Researcher: The target is phosphohistidine phosphatase SixA from unclassified Candidatus Omnitrophota.

Target sequence: MKLYLMRHGDAVGPHEDPDRSLSAQGKLDVGKIAQFLKRARVQASEIFHSDKKRAKETAILVKSLINLPAKLTQRDCLGPDDPIDMIFNELTDRQEDLLIVGHLPFLPRLISKLVVGEEDKHVISLGTGTVVAMYRDASRHWQIVWVVSPELA

Starting nanobody, numbered sequentially along the chain: QVQLVESGGGLVQAGGSLRLSCAASRRIFIIYYMAWFRQAPGKEREFVAKINWAEDDATYGDSVKGRFTISRDKGKNTVYLQMDSLKPEDTAVYYCAAATSYSPSTEESAYAYWGQGTQVTVSS

Computed backbone of the complex, before any changes:
């Protein structure tokens, strides 16, 4: 099973927009990453995103720019500070490939749990717009396949 | 080693405003949360506000919600506390704190680094 974890694009500050929409730079970065995902032929049956506007806008842009026929699903359990347990347990037996658009520190906590078995290991650094590709093998071991930031795309 | 330096405290009349600043001396560490706590005379230290440094998301204690605003400036390694509609009950020493773990907490035990504090006095 293939899992793609993406941190949302750069967002404007809450004083500029209380809803924290994507910045102009955030949209450009998501565009760069979408071009990479298209070249890499990334596929997923579903895109989860948090209820935060910056995550929703990122998910919509990625789906549109790579013509991904994935269903967009908002999840209430993907906030920056939310427990990872619901998603971690769901991923244990999920068969369909998935893209998740989320936040810090949620995504690094999830990655640490999947790879090392503990949430608190600082194993990865994620800038905005960065995508982590992961694979669950037949033995249910999770591996990181690649990490690509917008500036590398 | 991270050092936190608060400034902006003082004496203000009830209904007034103050802005506190807390500068971090070094940013080569990953700081996940910065927070403000306060301690009134004869009372335990109380959570005021925290900010998720990377996400710019704020959480507030119930007694200050709607009156206080936490913000940050990444370029200056600084967190701010804008305090509006001040009350005599807000009189306290205000402390800046930093957490370098993933744990999102309002408990003071979650914070490894502390400033020396700045006095805020609200007169009636």
């Amino acid at each position: 099973m293939k899992l793609y974890l993406m941190r949302h694009g750069d967002a404007v500050g809450p004083h500029e927009d209380p809803d924290r929409s994507l910045s102009a730079q955030g949209k450009l970065d998501v565009g760069k990453i979408a071009q990479f995902l298209k070249r890499a032929r990334v596929q997923a049956s579903e895109i989860f995103h948090s209820d935060k506007k910056r995550a929703k806008e990122t998910a919509i842009l990625v789906k549109s720019l790579i013509n991904l026929p994935a269903k967009l699903t908002q999840r209430d359990c993907l906030g920056p500070d939310d427990p990872i347990d619901m998603i971690f347990n769901e991923l244990t037996d999920r068969q369909e490939d998935l893209l998740i658009v989320g936040h810090l520190p949620f995504l690094p906590r999830l990655i640490s749990k999947l790879v090392v078995g503990e949430e608190d290991k600082h194993v990865i650094s994620l800038g905005t717009g960065t995508v982590v590709a992961m694979y669950r093998d037949a033995s249910r071991h999770w591996q990181i396949v690649w990490v690509v930031s917008p500036e590398l795309a | 080693q991270v050092q936190l330096v608060e400034s902006g405290g003082g004496l203000v009349q009830a209904g007034g405003s103050l802005r506190l600043s807390c500068a971090a001396s070094r940013r080569i560490f990953i700081i996940y949360y910065m927070a403000w706590f306060r301690q009134a005379p004869g009372k335990e230290r109380e959570f005021v506000a925290k900010i998720n440094w990377a996400e710019d998301d704020a959480t507030y204690g119930d007694s200050v919600k709607g009156r206080f605003t936490i913000s940050r400036d990444k370029g200056k390694n600084t967190v701010y506390l804008q305090m509006d509609s001040l009350k005599p009950e807000d009189t306290a020493v205000y402390y800046c704190a930093a957490a370098t773990s993933y744990s999102p907490s309002t408990e003071e035990s979650a914070y490894a680094y502390w400033g020396q504090g700045t006095q805020v006095t609200v007169s009636s």

Modeller: The structures and binding changes discussed here are all computed, with none measured by experiment.

Researcher: What is the verdict on T100L, in the binder's CDR3?

Modeller: Neutral, by prediction. Threonine only grazes target H122, and leucine does the same, so the larger hydrophobic side chain seems to find nothing to bury itself against. The starting nanobody remains the working design.

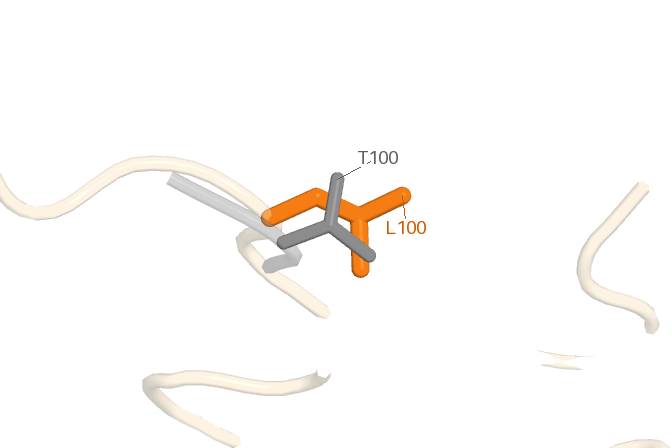
Binder T100L, with no target residue near enough to draw; close-ups show old side chains in gray, new ones in orange and target residues in blue. Here and below, any dashes link polar atoms that lie close in one sampled model; some don't hold up in repeat predictions, and the text doesn't count them.

Researcher: The mutant A54V+E55D+Y102W, spanning CDR2 and CDR3, is predicted to bind about as well as the working design. True or false?

Modeller: False; its predicted binding is far worse, with no reliable placement on the target. In the working design, binder E55 forms salt bridges with target R7 and R54, binder A54 rests on target L104, and binder Y102 covers a patch around target P108. Aspartate may be too short to reach those arginines, but the added bulk at the other positions could also be responsible.

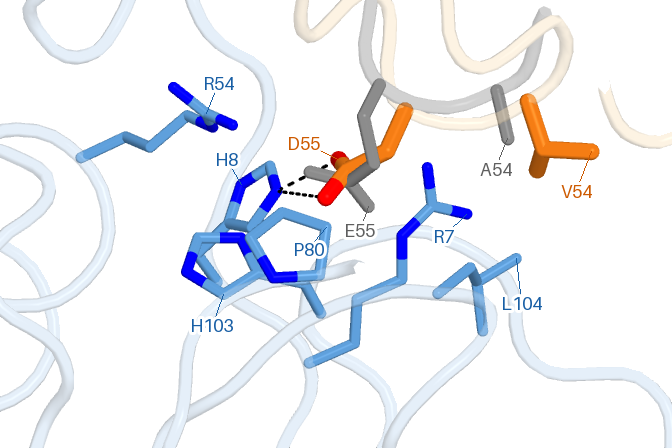
Binder E55D and A54V with target R7, H8, R54, P80, H103 and L104.

Researcher: Should we expect the target to be bound less tightly after A54G alone?

Modeller: No, about equally tightly in the model, and alanine stays. Glycine gives up the packing against target L104 but keeps the backbone hydrogen bond to target R7, while binder Y102 picks up contact with target E119. The alanine methyl group appears dispensable.

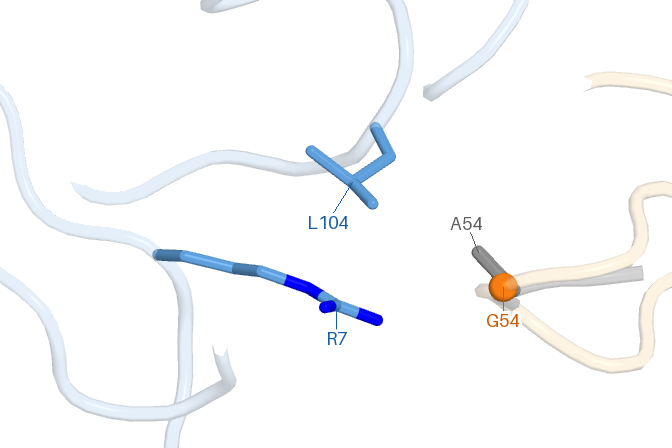
Binder A54G with target R7 and L104.

Researcher: Assess whether N52S, in CDR2, is likely to gain or lose affinity.

Modeller: It is predicted to lose a great deal. Binder N52 hydrogen-bonds to the backbone of target L104, and with serine no dependable complex emerges. Serine is polar too, but shorter, so it plausibly cannot span the gap to that backbone.

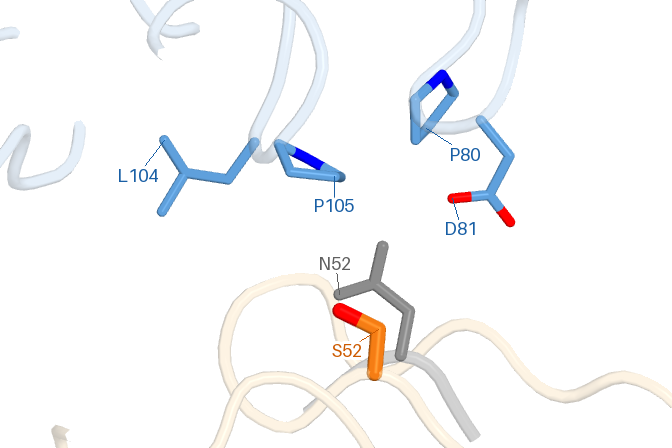
Binder N52S with target P80, D81, L104 and P105.

Researcher: Your verdict on Y33W, in CDR1?

Modeller: Strongly detrimental, as computed. Binder Y33 lies against target D81 and hydrogen-bonds to it. Tryptophan keeps an aromatic surface but is bulkier and lacks the hydroxyl, which may spoil that fit. The mutant's binding geometry is too uncertain to show what it does instead.

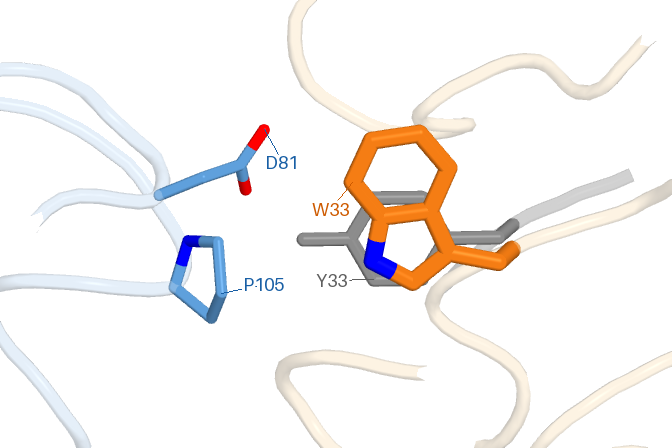
Binder Y33W with target D81 and P105.

Researcher: True or false: Y102M leaves predicted binding about where it is?

Modeller: False; the mutant is predicted to bind better and becomes the working design. Like tyrosine, methionine fits against target P105, P108, R109, D120 and H122. Its backbone now also hydrogen-bonds to target D120, as does neighbouring binder S101. A flexible hydrophobic chain may cover the patch while letting CDR3 settle more favorably than a rigid ring allows.

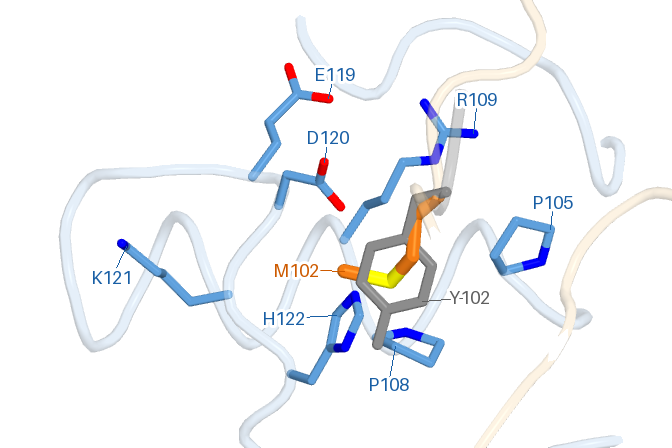
Binder Y102M with target residues including P105, P108, R109, D120 and H122.

Researcher: With M102 in place, does the model have the target bound less tightly after Y33R?

Modeller: Yes, predicted binding weakens. Binder Y33 hydrogen-bonds to target D81 and packs against both it and target P105, whereas arginine hardly reaches either. Binder K50 also loses its salt bridge to target D81, although binder Y32 gains a hydrogen bond to target H122. A positive charge near an aspartate apparently cannot replace a well-seated tyrosine.

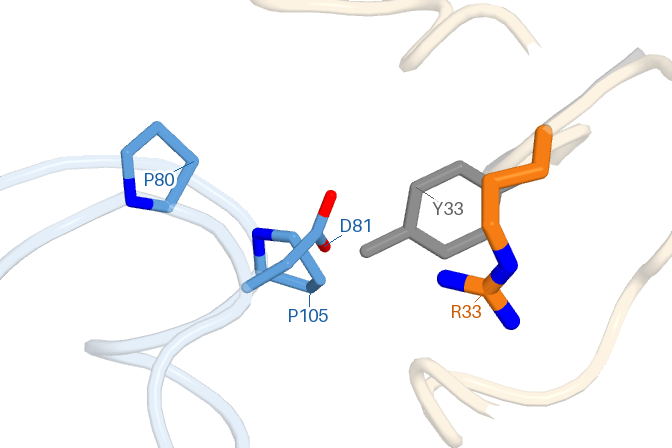
Binder Y33R with target P80, D81 and P105.

Researcher: Is S101N, in CDR3, likely to gain or lose affinity?

Modeller: Likely neither; predicted affinity holds, and serine stays. The hydrogen bond from binder S101 to target D120 disappears, and asparagine merely brushes target H122. Binder Y32 gains a hydrogen bond to that histidine, which may offset the loss.

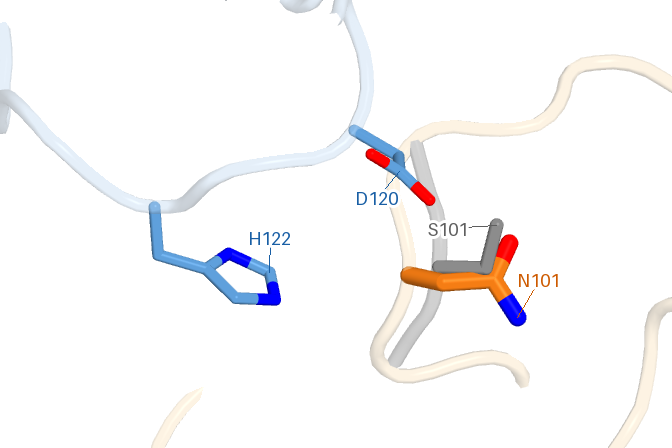
Binder S101N with target D120 and H122.

Researcher: What is the verdict on Y33V+N52G+S101P, which alters every CDR?

Modeller: Highly detrimental in the prediction, with no trustworthy bound arrangement. The original side chains hydrogen-bond to target D81, the L104 backbone and D120, respectively, and none of the replacement side chains can do so. Glycine and proline may also change the loop shapes. The damage cannot be assigned to any one substitution.

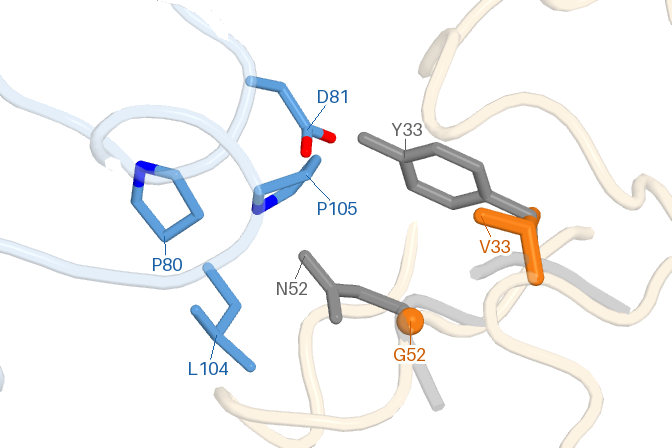
Binder Y33V and N52G, laid onto the earlier design's pose, with target P80, D81, L104 and P105.

Researcher: Suppose I claim that S101V and the working design have about equal modelled affinity. True or false?

Modeller: False; the mutant is modelled to bind worse. Valine loses the hydrogen bond to target D120 and only skims target H122, much as asparagine does. This time, however, the backbone bond from binder M102 to target D120 goes too, with no compensating gain. Valine's branching close to the backbone may disturb the loop.

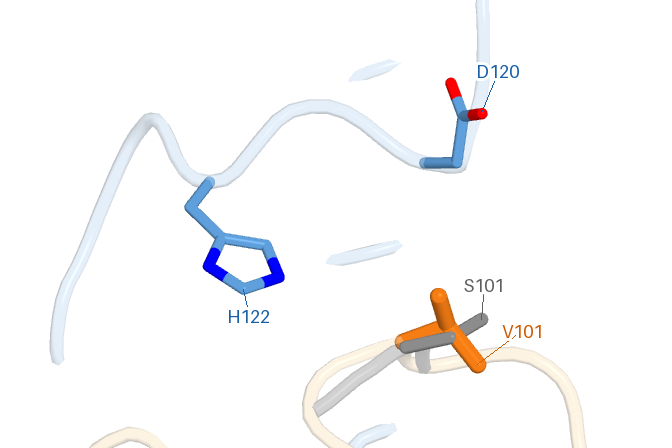
Binder S101V with target D120 and H122.

Researcher: Is the target expected to be held less tightly after E55L?

Modeller: Yes, far less tightly, and the prediction cannot place the mutant with confidence. Besides its salt bridges to target R7 and R54, binder E55 hydrogen-bonds to target H8, H103 and the L104 backbone, while its own backbone bonds to target R20. This pocket of arginines and histidines looks suited to an anion, and leucine offers neither charge nor side-chain hydrogen bonds.

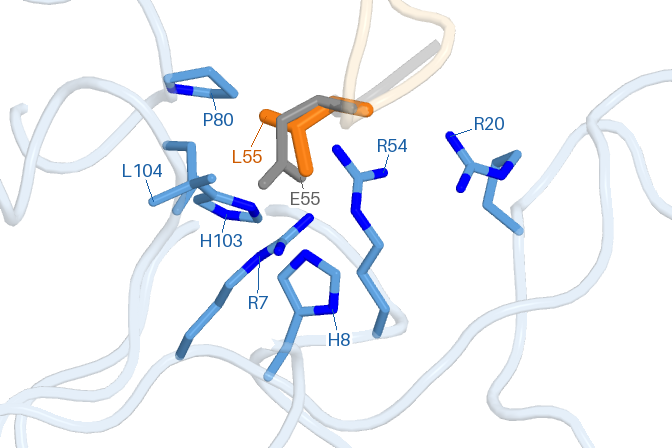
Binder E55L, laid onto the earlier design's pose, with target R7, H8, R20, R54, P80, H103 and L104.

Researcher: Assess the likely effect of Y32V, in CDR1, on affinity.

Modeller: A gain is predicted, so V32 joins M102 in the working design. Tyrosine leans on target P105 and H122, while valine keeps only the proline contact. A compact hydrophobic group may sit more comfortably against that ring, but the contacts alone do not explain the improvement.

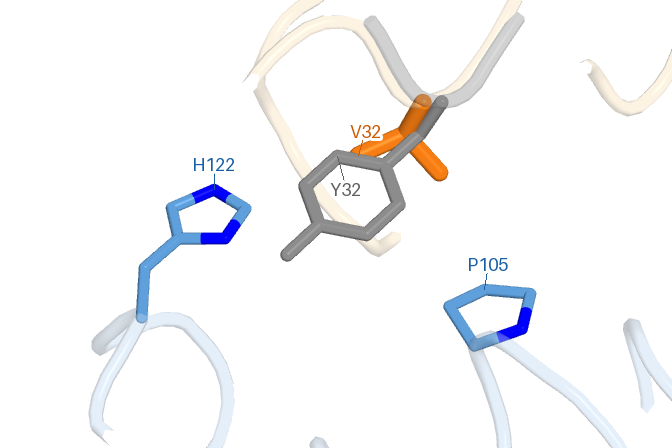
Binder Y32V with target P105 and H122.

Researcher: And the verdict on A54P?

Modeller: Computed to be neutral, so it is not carried forward. Proline preserves both the backbone hydrogen bond to target R7 and the packing against target L104, suggesting that CDR2 accepts its constrained ring here. The salt bridge between binder K50 and target D81 is lost without an evident net cost.

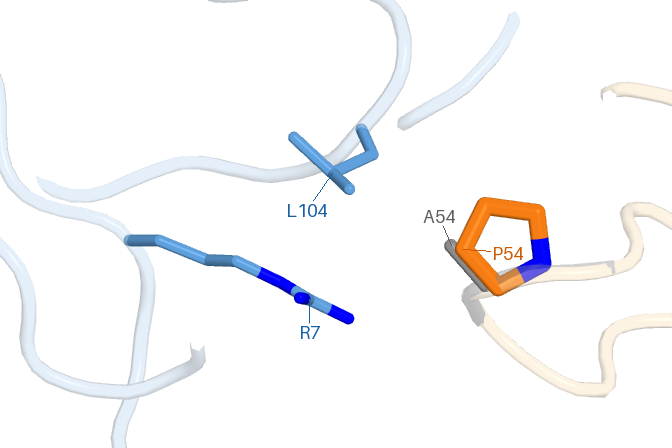
Binder A54P with target R7 and L104.

Researcher: True or false: A54H+M102F+P104R is predicted to bind about as well as the working design?

Modeller: False; it is predicted to bind far worse. Binder H54 keeps alanine's contacts, and binder F102 keeps methionine's except for target K121. In CDR3, binder P104 rests against target D81; arginine adds a hydrogen bond to that residue's backbone and reaches target P83 and R109, bringing positive charges close together. Target D81 also loses its salt bridge with binder K50 and a hydrogen bond with binder N52. Repulsion and those losses may contribute, but no substitution is isolated.

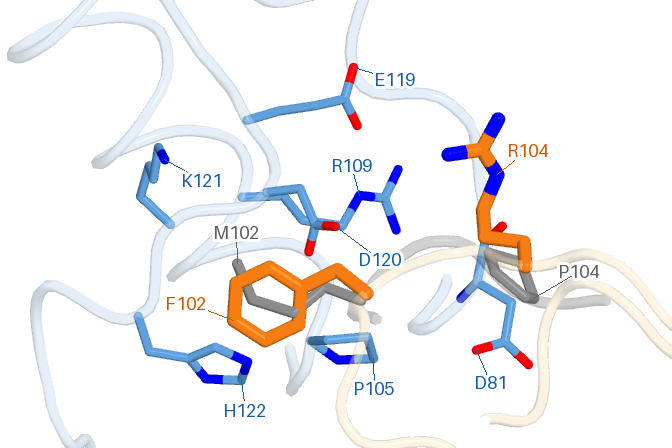
Binder M102F and P104R with target residues including D81, P105, R109, D120, K121 and H122.

Researcher: Will modelled binding be less tight after D57E, in CDR2?

Modeller: No, it is predicted to be about equally tight. Aspartate forms salt bridges with target R20 and R54, while the longer glutamate pairs with target K52 and R54. This basic patch seems able to accommodate either acid by exchanging partners. The working design keeps D57.

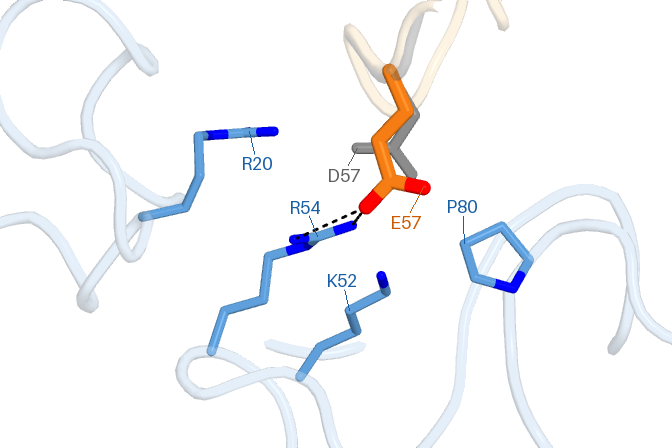
Binder D57E with target R20, K52, R54 and P80.

Researcher: Would you expect binder P104L to gain or lose affinity?

Modeller: Neither; computed affinity is about the same, and proline stays. Leucine extends the packing from target D81 to target P83 and R109, but binder K50 loses its salt bridge to target D81. The changes may cancel, or each may matter little.

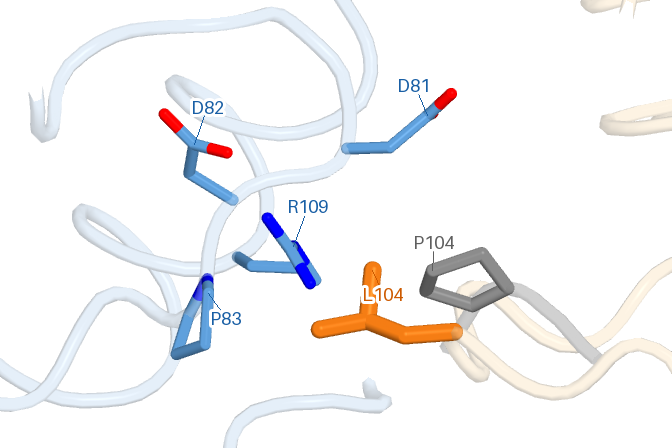
Binder P104L with target D81, D82, P83 and R109.

Researcher: What is the verdict on I30R+K50R+A99K, in CDR1, CDR2 and CDR3 respectively?

Modeller: Beneficial, by prediction, and all three enter the working design. Binder R30 packs against target H122, which isoleucine scarcely reaches. Binder R50 maintains lysine's salt bridge to target D81, and binder position 99 has no persistent target contact before or after. The added packing or a better-shaped ion pair could help, but the credit belongs to the combination.

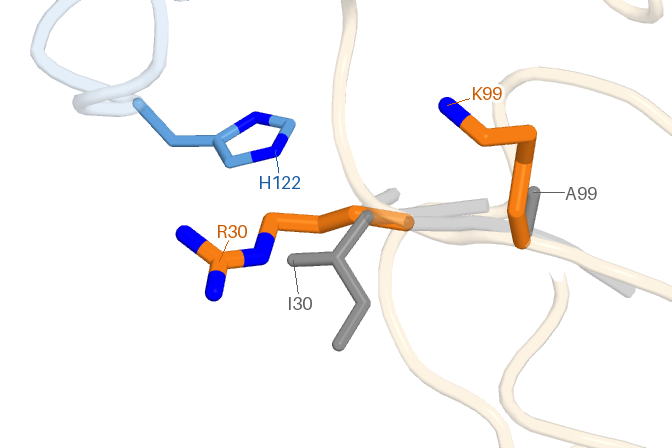
Binder I30R and A99K with target H122.

Researcher: Which design comes out best overall?

Modeller: The one carrying I30R+Y32V+K50R+A99K+Y102M. It is predicted to bind far better than the starting nanobody, and its interface is modelled with confidence.

Its sequence: QVQLVESGGGLVQAGGSLRLSCAASRRIFRIVYMAWFRQAPGKEREFVARINWAEDDATYGDSVKGRFTISRDKGKNTVYLQMDSLKPEDTAVYYCAAKTSMSPSTEESAYAYWGQGTQVTVSS

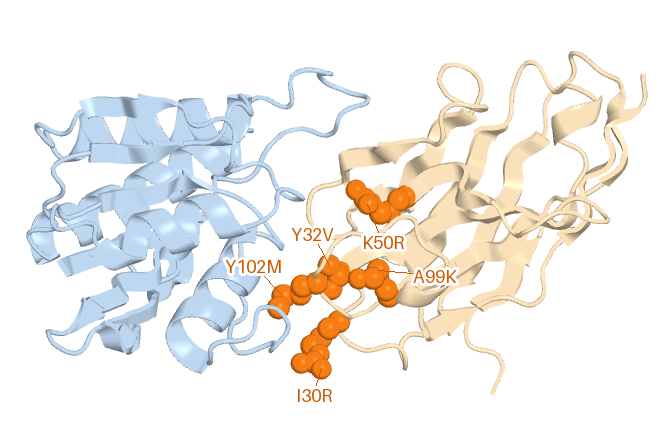
The whole final complex, with the target in pale blue, the binder in pale orange and side chains that differ from the start as orange spheres.

Researcher: What does this target want from a binder?

Modeller: The predictions favor a precisely fitted polar core. Binder E55 supplies an acid for the pocket formed by target R7, H8, R54 and H103. Binder N52 hydrogen-bonds to target D81 and the L104 backbone, while binder Y33 offers target D81 both a ring and a hydrogen bond. Leucine at 55, serine at 52, and tryptophan or arginine at 33 each weaken predicted binding on their own.

Around that core, they favor methionine over tyrosine at binder 102, against the patch around target P108, and valine over tyrosine at binder 32, against target P105. Binder R30, R50 and K99 are favored as a set. Binder 101 accepts polar serine or asparagine, 57 takes either acid, 54 takes alanine, glycine or proline, and leucine at 100 or 104 brings no clear benefit.

The predictions argue against valine at binder 101 and against disrupting the binder's backbone bond to target D120. Aspartate at binder 55, valine or histidine at 54, tryptophan or phenylalanine at 102, and arginine at 104 also deserve caution, though the evidence against them comes only from combined substitutions.